A nanobody against a Fusobacterium DUF4258 domain

A methionine on one of the target's helices lay amid the binding site, flanked by tyrosines and the greasy face of nearby strands. The target was a DUF4258 domain-containing protein from Fusobacterium, and the binder a nanobody, numbered sequentially along its chain. All structures, and every judgment of whether binding rose, fell or held, came from computation rather than measurement.

Target sequence: MYVGDEHPELKINWAATNNKRGSHALERLTERNISKLDVEYYVENGKVLKQSGRNYAFVTEKGMAVLSDDGVLITSYSSEYYDETMKEAVRRLFGK

Starting nanobody: QVQLQESGGGLVQPGGSLRLSCAASGSTSPFFVNGWYRQDPGKGRELVALIFGDDFILYAGSVKGRFTISRDNAKNTVYLEMSSLKPEDTAVYYCNAVTPSAERPFQSFWGQGTQVTVSS

The first step put tryptophan in place of the binder's Phe32, in CDR1, and valine in place of Asp54, in CDR2. Phe32 had rested on the target's Leu49, Val59 and Met86, while Asp54 grazed Met1. Predicted binding paralleled the starting design's, which was kept. Trp32 shifted to target Gln51 and Met64, hydrogen-bonding to the glutamine, and Val54 met Tyr2, apparently an even trade.

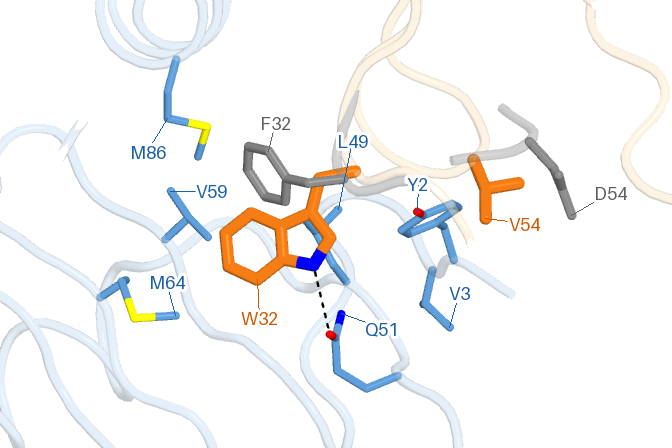
Trp32 and Val54 with target Tyr2, Leu49, Gln51, Met64 and Met86; old side chains are gray, new ones orange and target residues blue. In every panel, a dashed line is a polar contact in that particular model; the text follows the consensus of the predictions, so the two can differ.

The next step placed methionine at CDR2's Phe52, which had covered target Ala89 and Leu93, and glutamate at the lightly engaged Asp54. The variant was predicted to bind no differently and was set aside. Met52 reached target Leu49 and Met86, and Glu54 formed a salt bridge with Lys50, but lost contacts elsewhere may have offset these.

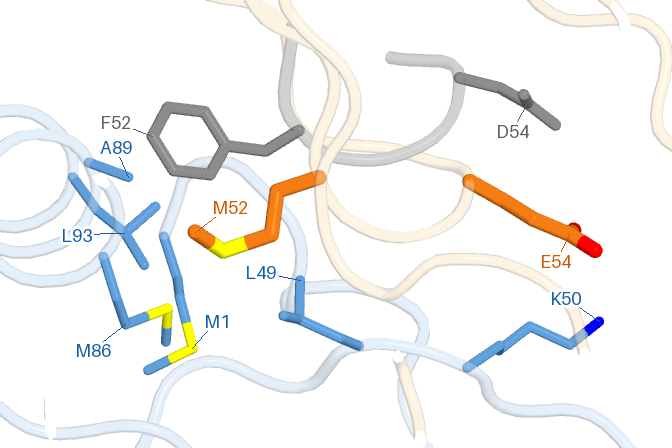
Met52 and Glu54 with target Leu49, Lys50, Met86, Ala89 and Leu93.

Alanine then replaced Phe32, and glutamate replaced CDR3's Phe106, which had lain against target Met64, Tyr82 and Met86. Together, the edits were expected to loosen binding. No reliable pose emerged. Both rings around Met86 were gone, a plausible cause, though the blame could not be divided.

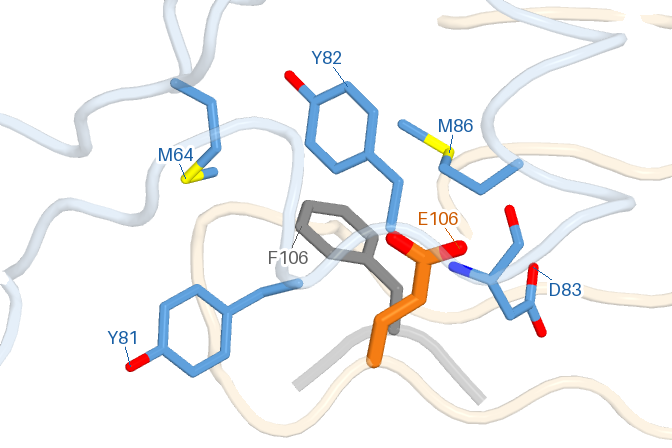
Glu106 with target Met64, Tyr82 and Met86, the variant laid onto the earlier pose.

Leucine in place of Phe52 came with tryptophan in place of CDR2's Phe56; both old rings had touched target Leu93. The computed outcome was flat, so neither was kept. Leu52 met target Leu49 and Ala89, and Trp56 spread over Val3, Lys47, Leu49 and Leu93. Other hydrophobic side chains seemed acceptable here, without extra area bringing a gain.

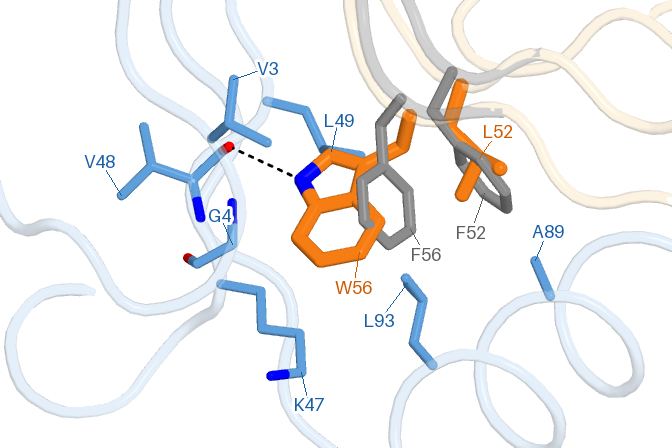
Trp56 and Leu52 with target Val3, Lys47, Leu49, Ala89 and Leu93, the old binder laid onto the new pose.

Methionine was tried in place of Phe32, away from whose ring the target's Met64 lay, with asparagine in place of CDR3's Ser101, which had no steady partner. Modelled binding was preserved, and the starting design stayed. Met32 moved onto Met64, and Asn101 made a backbone hydrogen bond to target Tyr77. A long, greasy side chain could apparently stand in for the ring.

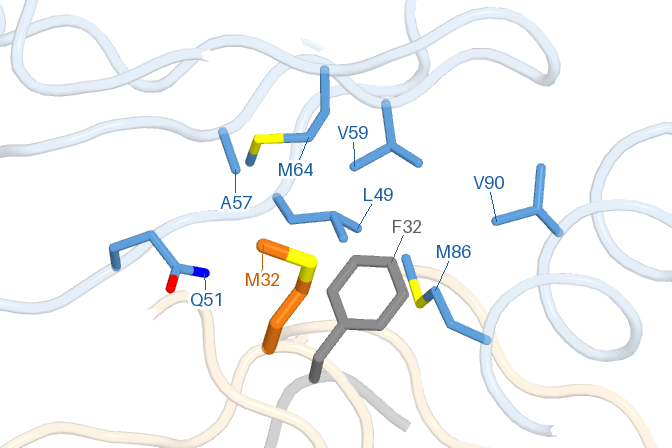
Met32 with target Leu49, Val59, Met64 and Met86.

Aspartate alone went in place of Phe32, the partner of target Leu49, Val59 and Met86. Its predicted binding underperformed the best design so far. The complex could not be placed with confidence, probably because a short, charged side chain is costly to bury among hydrophobic ones.

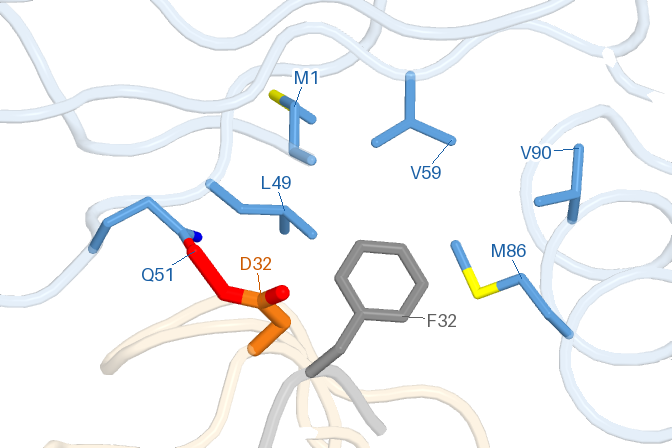
Asp32 with target Leu49, Val59 and Met86.

Glutamate in place of Asp54, near target Met1, was next paired with serine in place of CDR2's Leu58, which had leaned on target Arg92. This variant was predicted to be a far stronger binder and became the best design so far. Glu54 lay along target Lys50 and Gln51, with a backbone-to-backbone hydrogen bond to Lys50, and Ser58 hydrogen-bonded to Arg92. The binder's Val33 and Tyr37 also reached target Thr85. Glu54 had brought no gain alongside Met52, so serine or the combination may have mattered, but neither edit was tested alone.

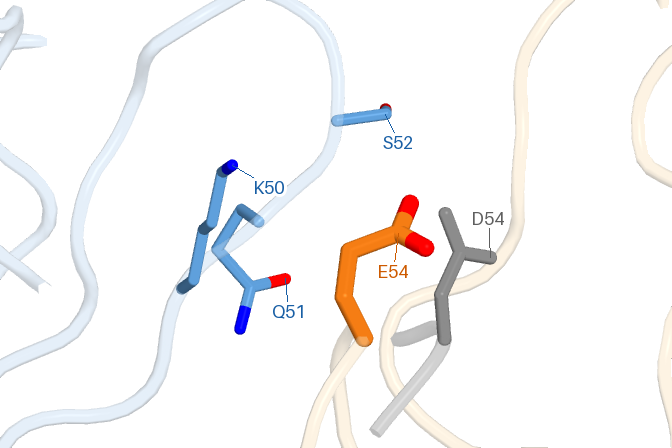
Glu54 with target Lys50, Gln51 and Ser52, the old binder laid onto the new pose.

On that design, leucine went in place of CDR3's Pro100, which had touched target Tyr77. Taken alone, this edit was expected to tighten binding greatly, and it was carried forward. Leu100 kept Tyr77 and added Met64, probably filling hydrophobic space beyond proline's reach. Binder Ser108 gained hydrogen bonds to target Asp83 and Thr85, while those from Tyr37 and Ser58 lapsed.

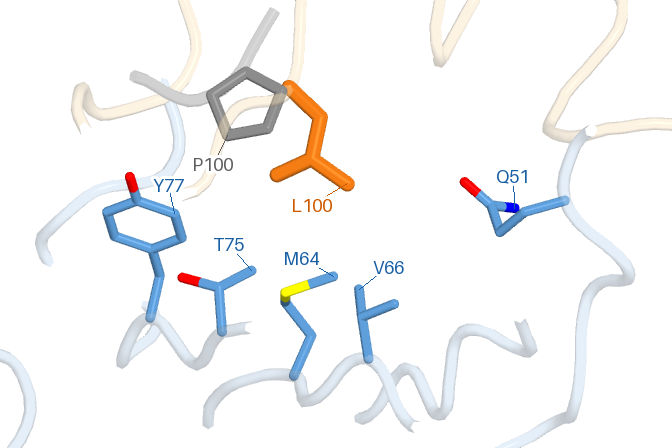
Leu100 with target Gln51, Met64, Val66, Thr75 and Tyr77.

Tryptophan then took the place of Leu100, between target Met64 and Tyr77. The computed outcome was negative for binding, and leucine stayed. Trp100 settled on target Val66 and Thr75 instead, while binder Phe32 lost Met64 and Glu54 lost its backbone bond to Lys50. The double ring may have been too bulky to fit without disturbing the other loops.

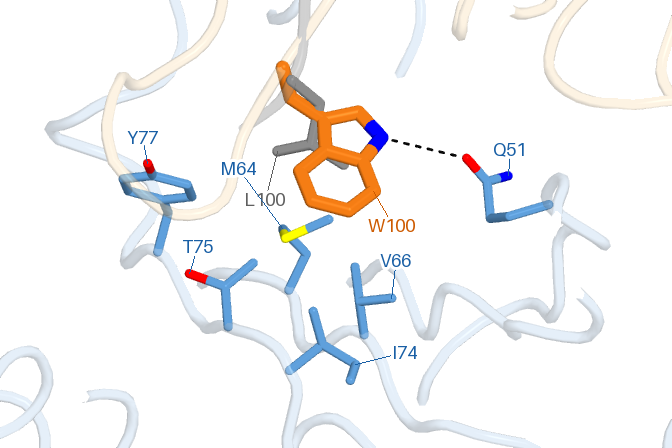
Trp100 with target Met64, Val66, Thr75 and Tyr77.

Histidine replaced CDR2's Leu50, which had sat against target Ala89 and Arg92. Predicted binding was diminished, and the edit was dropped. His50 touched Glu88 and Ala89, and the binder's Phe52 lost target Val59 and Met86. A polar ring probably suited this snug helix contact less well than leucine.

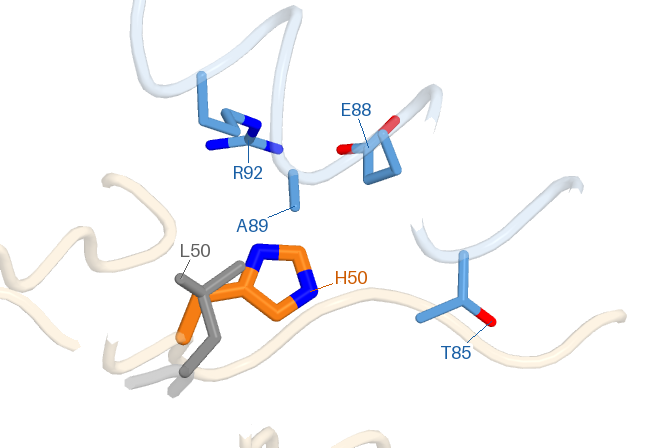
His50 with target Thr85, Glu88, Ala89 and Arg92.

Aspartate went in place of CDR3's Glu103, which had only brushed target Arg28, Arg32 and Tyr77. Modelled binding matched the best design so far, which was retained. Asp103 formed a salt bridge with Arg28, but such pairs often add little where water competes for the charges.

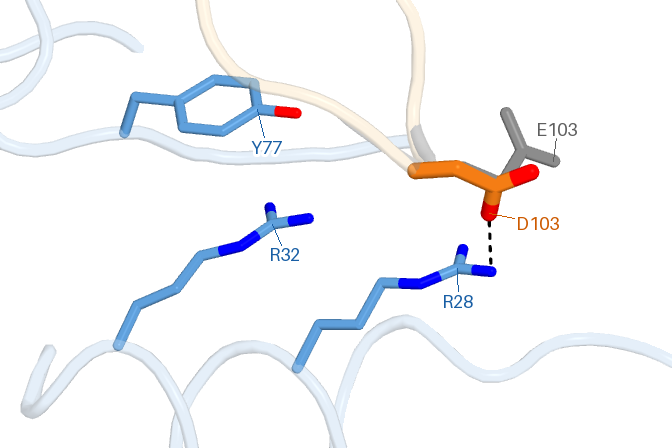
Asp103 with target Arg28, Arg32 and Tyr77.

Proline in place of CDR2's Asp55, at the edge of target Val3 and Gly4, accompanied isoleucine in place of Phe106, by now against Met64, Tyr77, Tyr81, Tyr82 and Met86. The variant was predicted to be a far weaker binder. Pro55 scarcely reached Val3, and Ile106 lost Met64 and Tyr81. Isoleucine may have underfilled this aromatic pocket, though proline could also have distorted CDR2.

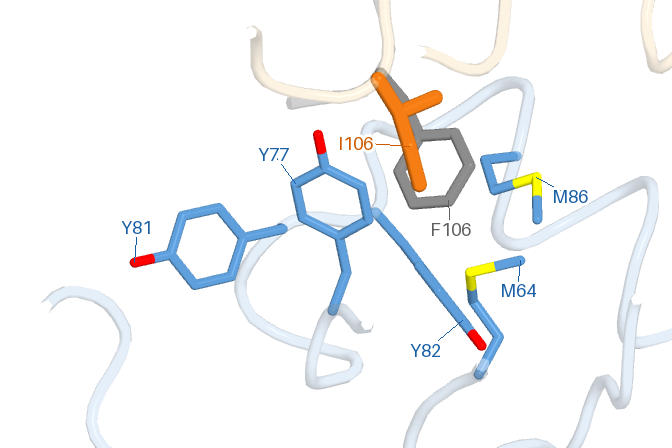
Ile106 with target Met64, Tyr77, Tyr81, Tyr82 and Met86.

Two CDR3 edits followed: methionine in place of Asn96, beside target Thr85, and tyrosine in place of Leu100, on Met64 and Tyr77. The pair was expected to bind more tightly and became the best design so far. Met96 stayed on Thr85. Tyr100 kept Met64, reached Val66 and Thr75, and hydrogen-bonded to Gln51; binder Tyr37 and Ala102 gained hydrogen bonds to target Glu88 and Tyr77. Narrower than tryptophan and tipped with a hydroxyl, tyrosine plausibly fitted this partly polar surface, although methionine may have shared the credit.

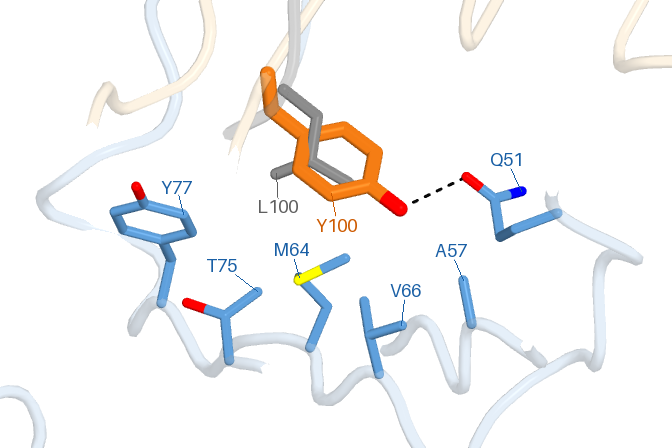
Tyr100 with target Gln51, Met64, Val66, Thr75 and Tyr77.

Valine replaced Phe52, then spanning target Leu49, Ala89 and Leu93, and histidine replaced Ser101, whose backbone bonded to Tyr77. The computed outcome was strongly negative. His101 kept that bond, but Val52 held only Leu93. Since methionine and leucine had been tolerated at 52, valine was probably too short, though histidine's part was not isolated.

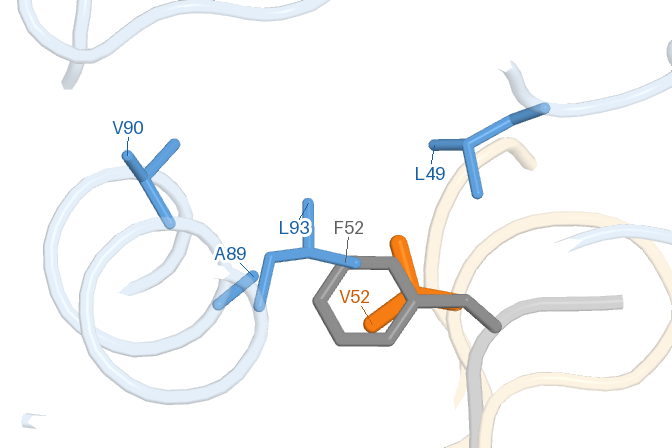
Val52 with target Leu49, Ala89, Val90 and Leu93.

Threonine alone replaced Phe32, which now touched target Leu49, Gln51, Val59 and Met86. Predicted binding was greatly diminished. Thr32 retained just Met86, and binder Tyr100 no longer rested against Gln51. The small polar side chain likely left the hydrophobic patch unfilled.

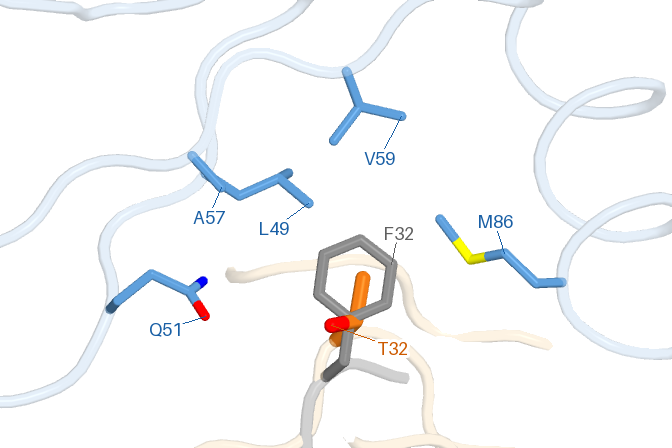
Thr32 with target Leu49, Gln51, Val59 and Met86.

Glutamine went in place of CDR3's Arg104, whose backbone hydrogen-bonded to target Tyr77. Predicted binding paralleled the best design so far, and arginine stayed. Gln104 made the same bond, suggesting that the side chain mattered little.

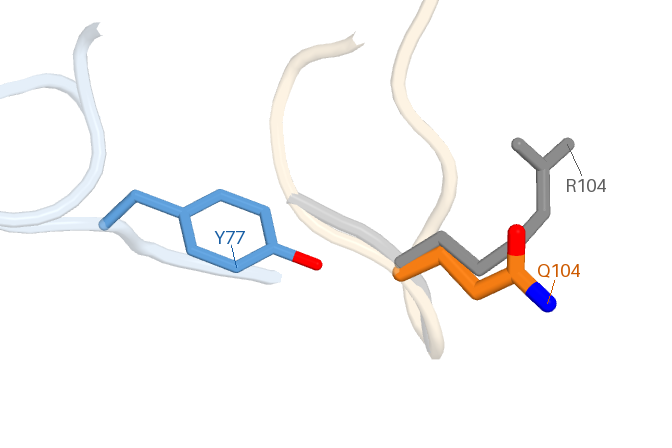
Gln104 with target Tyr77.

Proline in place of CDR3's Ala102, whose backbone bonded to target Arg32, Thr75 and Tyr77, came with isoleucine in place of Phe106, on Met64, Tyr77, Tyr82 and Met86. The variant was modelled as a weaker binder and was not kept. Pro102 bonded to Arg28 and Arg32 but lost Thr75 and Tyr77, perhaps partly because proline has no backbone amide hydrogen to donate. Ile106 again lost Met64. Either edit could have been responsible.

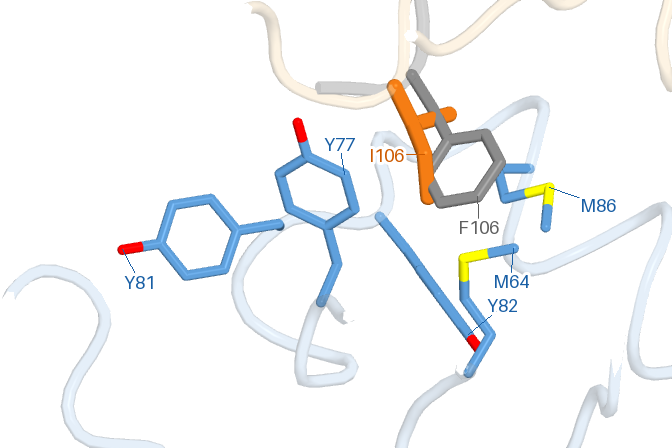
Ile106 with target Met64, Tyr77, Tyr81, Tyr82 and Met86.

The best design overall carried Glu54, Ser58, Met96 and Tyr100. It was predicted to bind far better than the start, with a confidently modelled interface.

Final nanobody: QVQLQESGGGLVQPGGSLRLSCAASGSTSPFFVNGWYRQDPGKGRELVALIFGEDFISYAGSVKGRFTISRDNAKNTVYLEMSSLKPEDTAVYYCMAVTYSAERPFQSFWGQGTQVTVSS

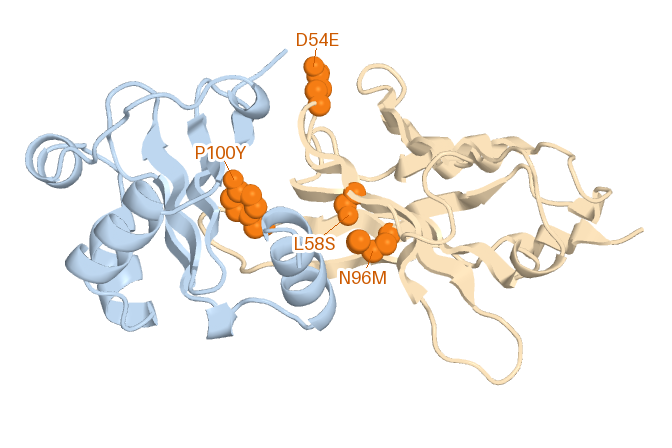
The final complex, with the target pale blue, the binder pale orange and side chains that differ from the start as orange spheres.

The predictions favored large hydrophobic side chains around the target's Met86 and the neighboring strands. Binder position 32 needed phenylalanine or comparable greasy bulk, position 52 something longer than valine, and position 106 did best with its aromatic ring. Position 100 favored leucine, or tyrosine reaching target Gln51 when paired with Met96, and Leu50 suited the helix at Ala89 and Arg92. Glu54 and Ser58 were favored together, although neither kept a steady contact in the final model.

Around this core, the CDR3 backbone from 101 to 104 held target Tyr77, and exchanging side chains at 103 or 104 changed little. The predictions argued against small or charged residues at 32, histidine at 50 and tryptophan at 100. Less certainly, because they were tried only in pairs, they also disfavored valine at 52, isoleucine or glutamate at 106, and proline at 55 or 102.